# A minibinder against Nitratiruptor acylphosphatase

The binder covers a patch of acylphosphatase, from an unclassified Nitratiruptor, made up of a glycine-containing loop, the start of the following helix and nearby polar side chains. All structures and binding outcomes here are computed predictions, not measurements.

Target sequence: MKNCRCRVYGRVQGVWFRKFTQNIANELGVSGWVRNMPDGSVEIEASMPKNVWPKFYEAIKQGPPLARVDRIEVEDIDKSYSGGFEVVR

Starting binder, 93 residues: SSEEEEILAVIAEAVKNVKGLSEDQAKRLRERLIRAYREGSGDFKNIPSLSEIRRLLVVEGNPEAVIEAVEQRRNYIANAVEDLTDEILEEDQ

In silico complex, binder last:
């Protein structure tokens, strides 16, 4: 299992990025959450099979049509998620 | 006020651009956005005012700060649209 925190920078709020992330997570069987941060970035904490990670990462890097993803910071975490993927408000 | 008139026009245009809403859902979305603005709640809590943007331009003569504040205002409104749209869609499930 890969358990990670991702911080996504760029034009990533107000472009349906959180909903896009949830849809990708549901397609790939990724558990966790996504949230808008006060500094304009998006934060994700997610758990997935290790072989799923490249697909998830590339999808997030591309983002939805209106987004511009400039940089993604990735950190392994100890916390593990199961079940669904939530958009946090 | 002219500031309220501006935001009401922006809200109306933003709601019109949300795809996949019924007429009832679009009406509810518009009403919730207006209420959130008037109450200063949710994503409108920290929105830069038009009077502050005018001050940045006229008093400080700082066009980069004006551009940043305009972009920030747009982002707060767009986030409110997303949050309240998702709220309405969840309620209608």

The binder meets this patch with helix 4. Substitutions always refer to the binder, and each variant is built on and compared with the parent, the best design so far.

## The central loop

What does A78I/E82A do?

Result: The variant scores below the parent, with no reliable pose. A78 rested on target G14. E82 touched target G14 and W16, hydrogen-bonded to the V15 and W16 backbone, and formed a salt bridge with R18. Crowding by isoleucine or loss of the carboxylate could be responsible.

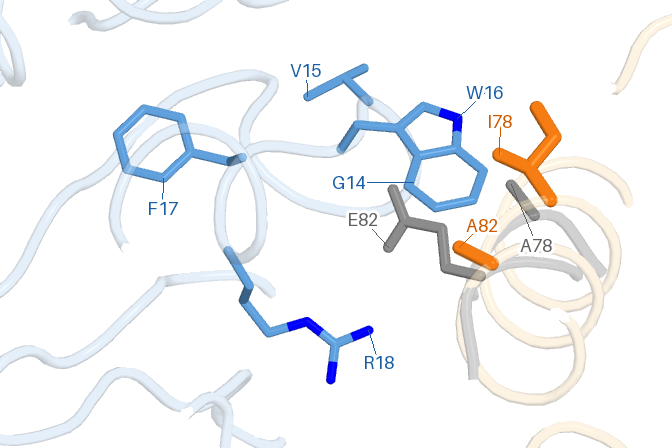
A78I/E82A on the parent's pose near target G14 to R18, with old side chains gray, new ones orange and target residues blue. In every panel, a dashed line is a polar contact in that particular model; the discussion ignores those that don't recur across predictions.

How does R74Y/N79H fare?

Result: It is far inferior by the score, and its placement is uncertain. R74 only grazed target R11, while N79 hydrogen-bonded to target Q13 and the G14 backbone. Histidine may not reproduce those bonds, but the substitutions are not separated.

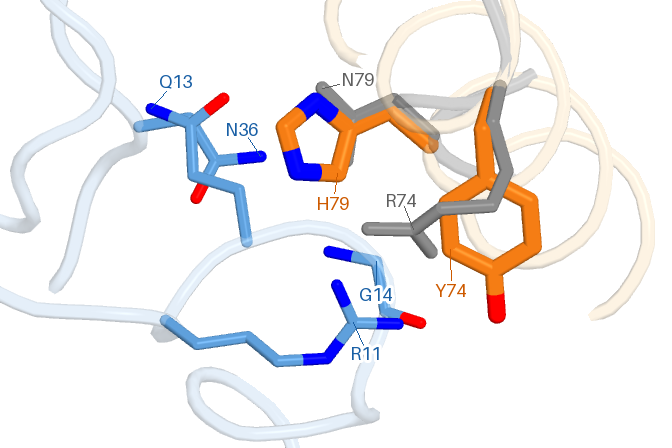
R74Y/N79H on the parent's pose, with target R11, Q13, G14 and N36.

What about E82Y alone?

Result: The modelled interaction gets weaker, leaving no trustworthy pose. Tyrosine lacks the charge to pair with target R18 and probably fits poorly against the loop backbone.

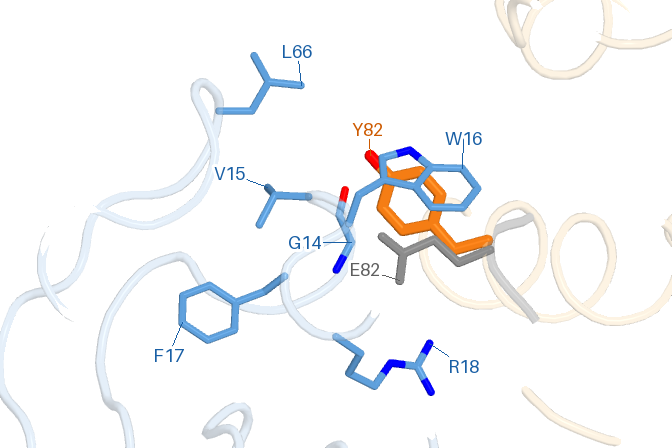
E82Y on the parent's pose, beside target G14 to R18.

## The K19 edge and the wider scaffold

What follows from Y76H/D86E?

Result: This variant scores above the parent and replaces it. D86 paired with target R89, whereas the longer E86 lies against target K19 and forms a salt bridge there. E82 loses its touch on target G14. Position 76 has no consistent target contact before or after, but its contribution cannot be excluded.

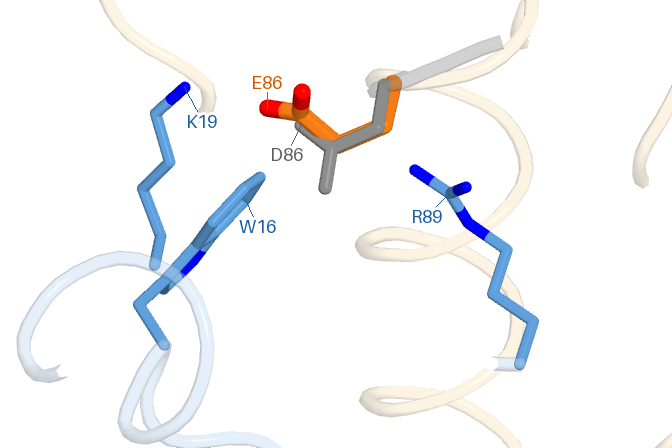
D86E with target W16, K19 and R89.

How does A78T/E82L compare?

Result: It scores far below the parent and finds no dependable pose. Threonine adds a branch against target G14, and leucine cannot keep the salt bridge to target R18. Either may hurt.

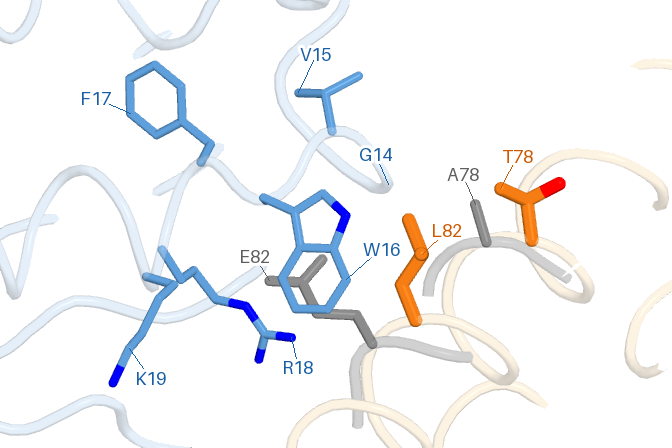
A78T/E82L beside target G14 to K19.

What is the effect of A9S/I47M?

Result: The pair is superior by the score and is carried forward. Neither position 9, in helix 1, nor position 47, in a loop, contacts the target steadily in either design. E86 gains contact with target R89, but the contacts do not explain how these substitutions help.

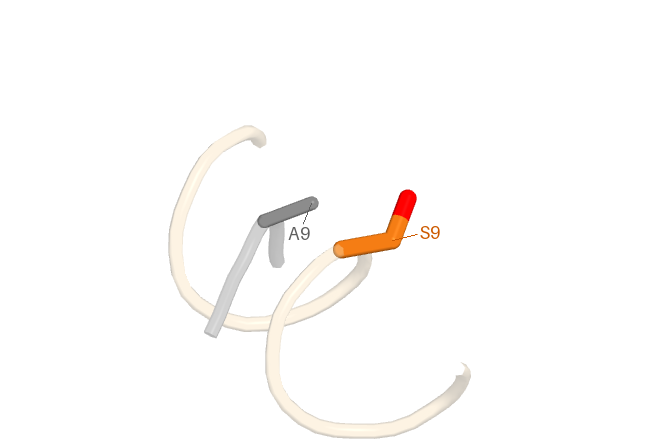
A9S, with no target residue near enough to draw.

## The middle of helix 4

What happens with A78G?

Result: The modelled interaction gets much stronger, making this the new parent. Alanine pressed on target G14, while glycine hardly reaches it. Binder N75 now meets target Q13, and E86 leaves target W16. Glycine usually costs helix stability, but removing the methyl group may let this helix settle better against the loop.

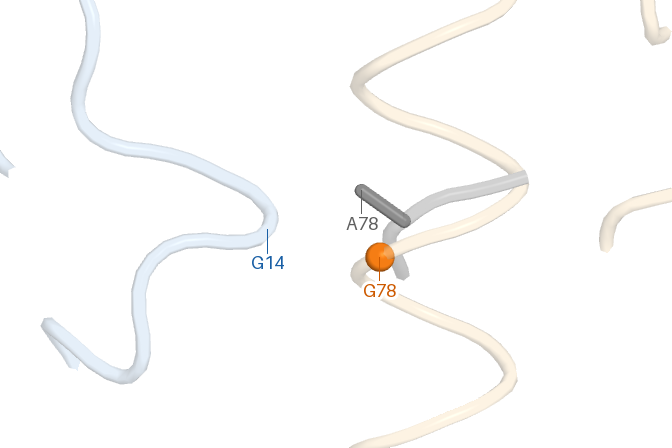
A78G opposite target G14.

And V81D?

Result: It is far inferior by the score, without a reliable pose. V81 only brushed target W16, so lost contact explains little. Aspartate may destabilize the helix or place a charge unfavorably beside E82.

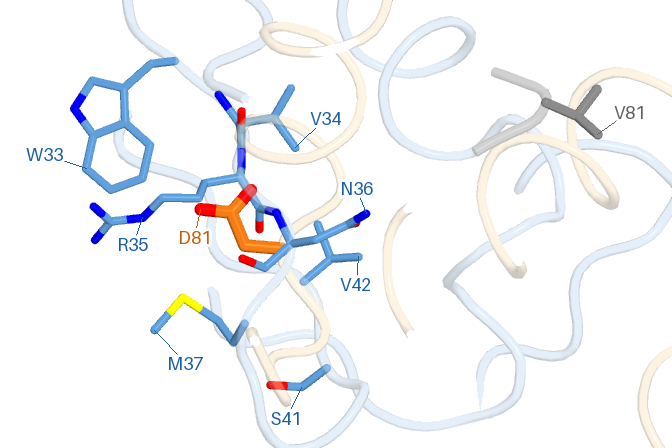
V81D on the parent's pose, with target residues including W33, R35 and N36.

## Around the arginines and the loop

What does E71F/R74P bring?

Result: The variant scores far below the parent. E71's salt bridge to target R11 gives way to simple contact by phenylalanine. R74 also lay against R11, whereas proline touches target G40. The lost charge pair and proline's tendency to break helices are both plausible causes.

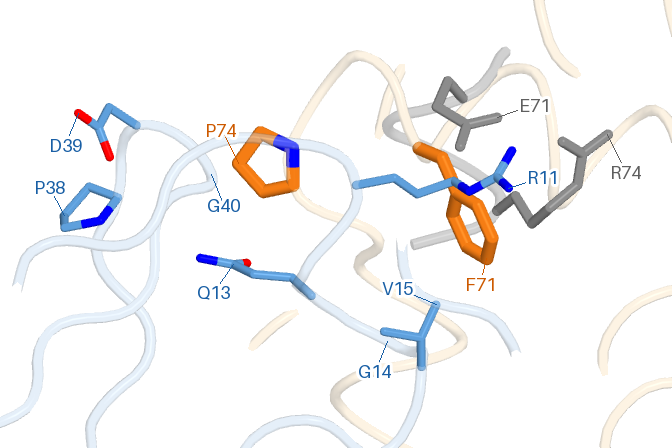
E71F/R74P, with the old binder laid onto the new pose near target R11 and G40.

Where does D43N/E82A land?

Result: It is far inferior by the score, with an uncertain placement. D43, in a loop, had no regular target contact. Suspicion falls on E82A, which removes the backbone hydrogen bonds and the salt bridge to target R18, though it is not isolated here.

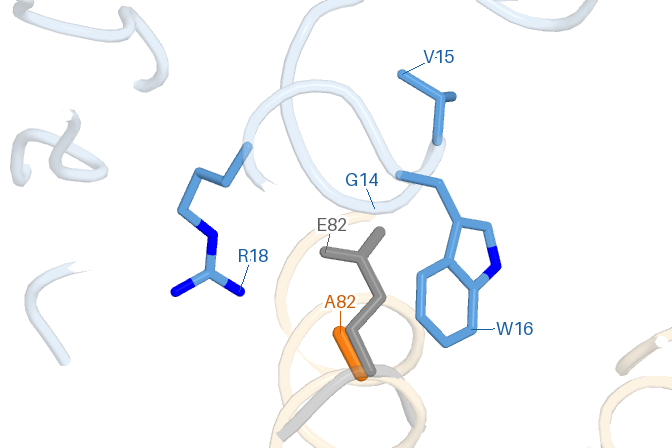
E82A on the parent's pose, with target G14, V15, W16 and R18.

What comes of V81Y/E82D?

Result: The modelled interaction gets much weaker, and no clear pose emerges. Aspartate keeps the charge but may be too short to reach both the target's loop backbone and R18. Tyrosine's bulk at 81, near target W16, could also interfere.

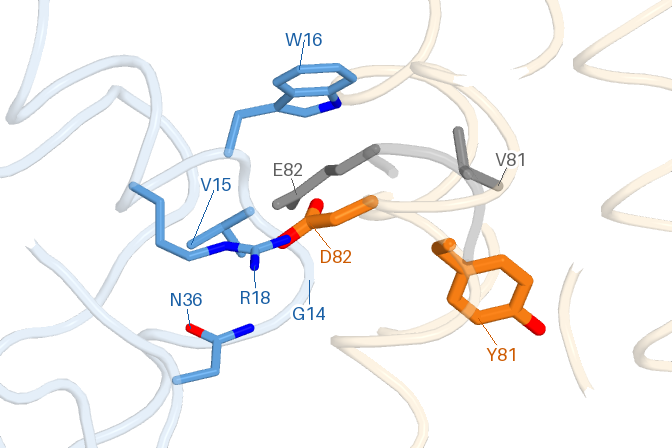
V81Y/E82D with target G14, V15, W16 and R18.

What changes with E86G?

Result: The score is about level, and the parent stays. E86's salt bridge to target K19 disappears, glycine scarcely touches target R89, and D83 loses its salt bridge to R89. These edge pairings therefore look dispensable, which cautions against crediting the earlier Y76H/D86E gain to the K19 bridge.

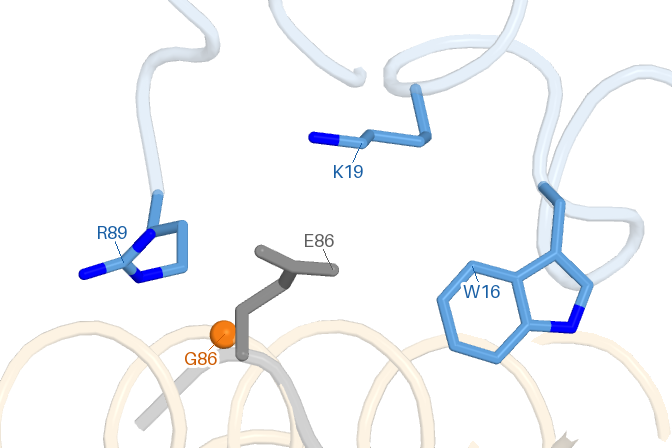
E86G with target W16, K19 and R89.

How does E71D/D83S perform?

Result: It scores far below the parent. The shorter D71 no longer holds target R11. S83 gives up salt bridges to target R18 and R89, only skimming the latter, and E86's bridge to target K19 goes too. Losing charge pairs across the patch probably explains the drop, though neither substitution is isolated.

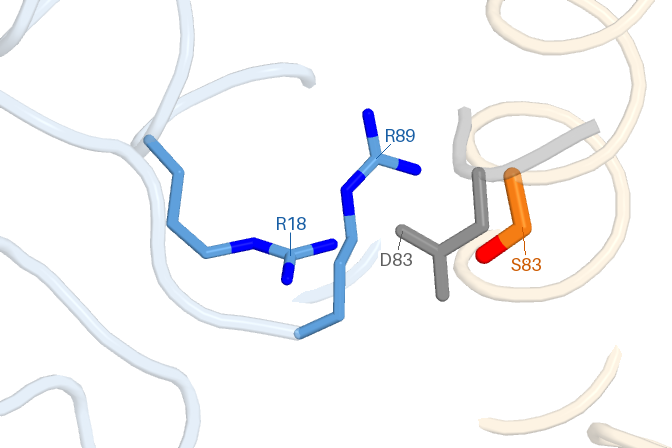
D83S with target R18 and R89.

What about G78S/D83Y?

Result: The variant is far inferior by the score and has no convincing pose. Serine puts a side chain back opposite target G14, while tyrosine removes the charge facing target R18 and R89. Their shares of the loss are unknown.

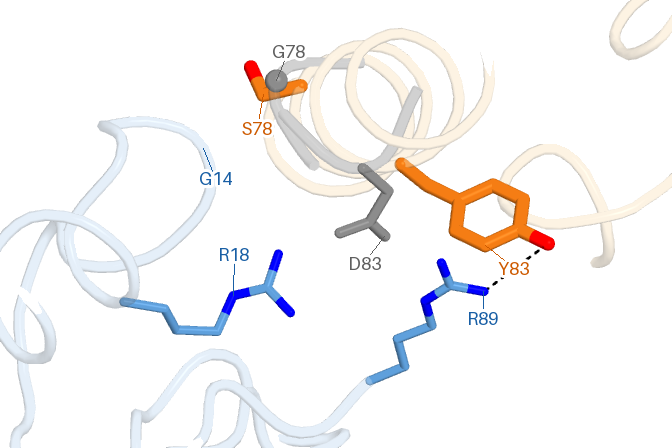
G78S/D83Y with target G14, R18 and R89.

What does N79Y do?

Result: The modelled interaction gets much weaker, with no dependable placement. In the parent, N79 hydrogen-bonds to target Q13, N36 and the G14 backbone. A compact amide can both donate and accept hydrogen bonds, an arrangement that a large ring probably cannot match here.

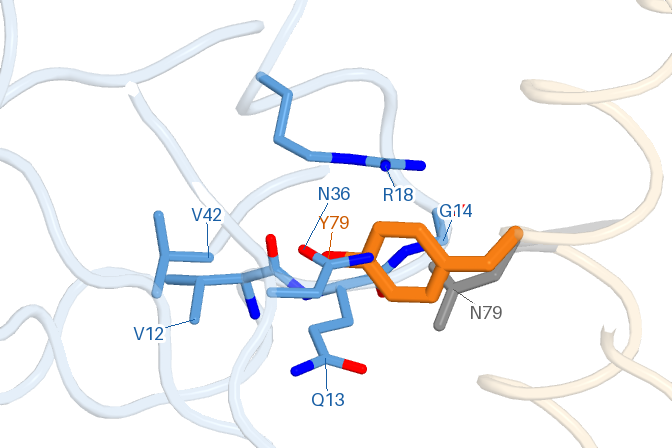
N79Y on the parent's pose, with target Q13, G14 and N36.

How does R74N turn out?

Result: It scores below the parent. R74 lay against target R11 despite their like charges. Asparagine makes no lasting contact, and E71's salt bridge to R11 also vanishes. Arginine's packing, and perhaps its help in positioning E71, seems to outweigh the repulsion.

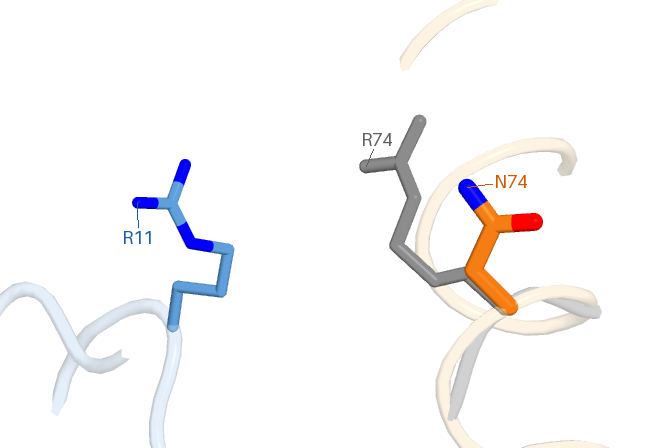
R74N beside target R11.

What is the outcome of E82W?

Result: It is far inferior by the score, and the pose is unreliable. Tryptophan offers a broad surface near target W16, but cannot replace the carboxylate's bonds to the loop backbone and R18. As with tyrosine, an aromatic ring appears ill suited here.

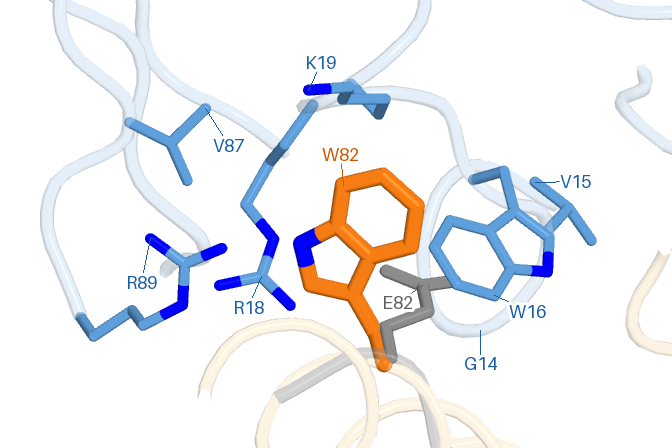
E82W on the parent's pose, with target V15, W16 and R18.

How does R74Y/D83M compare?

Result: The variant scores far below the parent, without a credible pose. Tyrosine replaces the arginine lying on target R11, and neutral methionine cannot form salt bridges with target R18 or R89. Both changes may contribute.

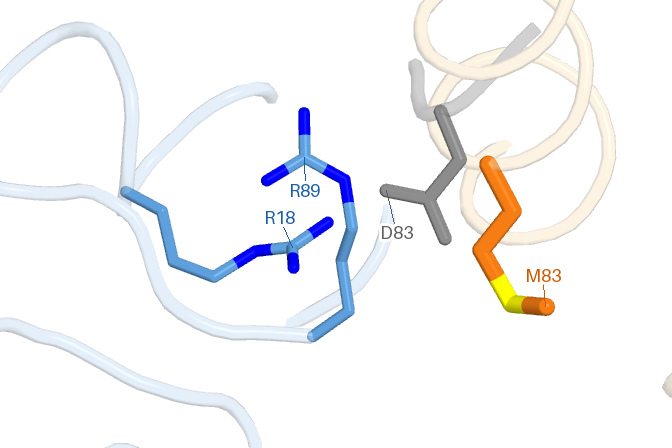
D83M with target R18 and R89.

## The whole interface

The best design carries A9S/I47M/Y76H/A78G/D86E. It scores far above the starting binder, and its interface is predicted with confidence.

Its sequence: SSEEEEILSVIAEAVKNVKGLSEDQAKRLRERLIRAYREGSGDFKNMPSLSEIRRLLVVEGNPEAVIEAVEQRRNHIGNAVEDLTEEILEEDQ

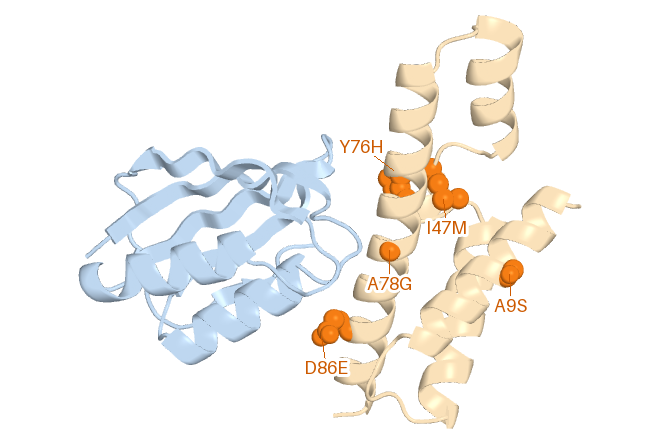
The final complex, with the target pale blue, the binder pale orange and side chains that differ from the start as orange spheres.

The predictions favor a helix that brings polar groups close to the target's Q13 to W16 loop. Binder position 82 needs glutamate, which bonds to the V15 and W16 backbone and pairs with R18. Position 79 favors asparagine, for target Q13, G14 and N36. Glycine at 78 is preferred to alanine, apparently because it leaves room at G14. On either side, binder N75 rests on target Q13 and T85 on target W16.

The predictions also favor keeping binder D83 opposite target R18 and R89, and E71 opposite R11, although both were changed only alongside other positions. Arginine at 74 is preferred to asparagine despite its charge. Position 86 is forgiving, with glutamate and glycine scoring about alike.

The choices to avoid are aromatic rings at 79 or 82, aspartate at 81 and, less certainly, added bulk at 78, proline at 74 or loss of the acids facing the target's arginines.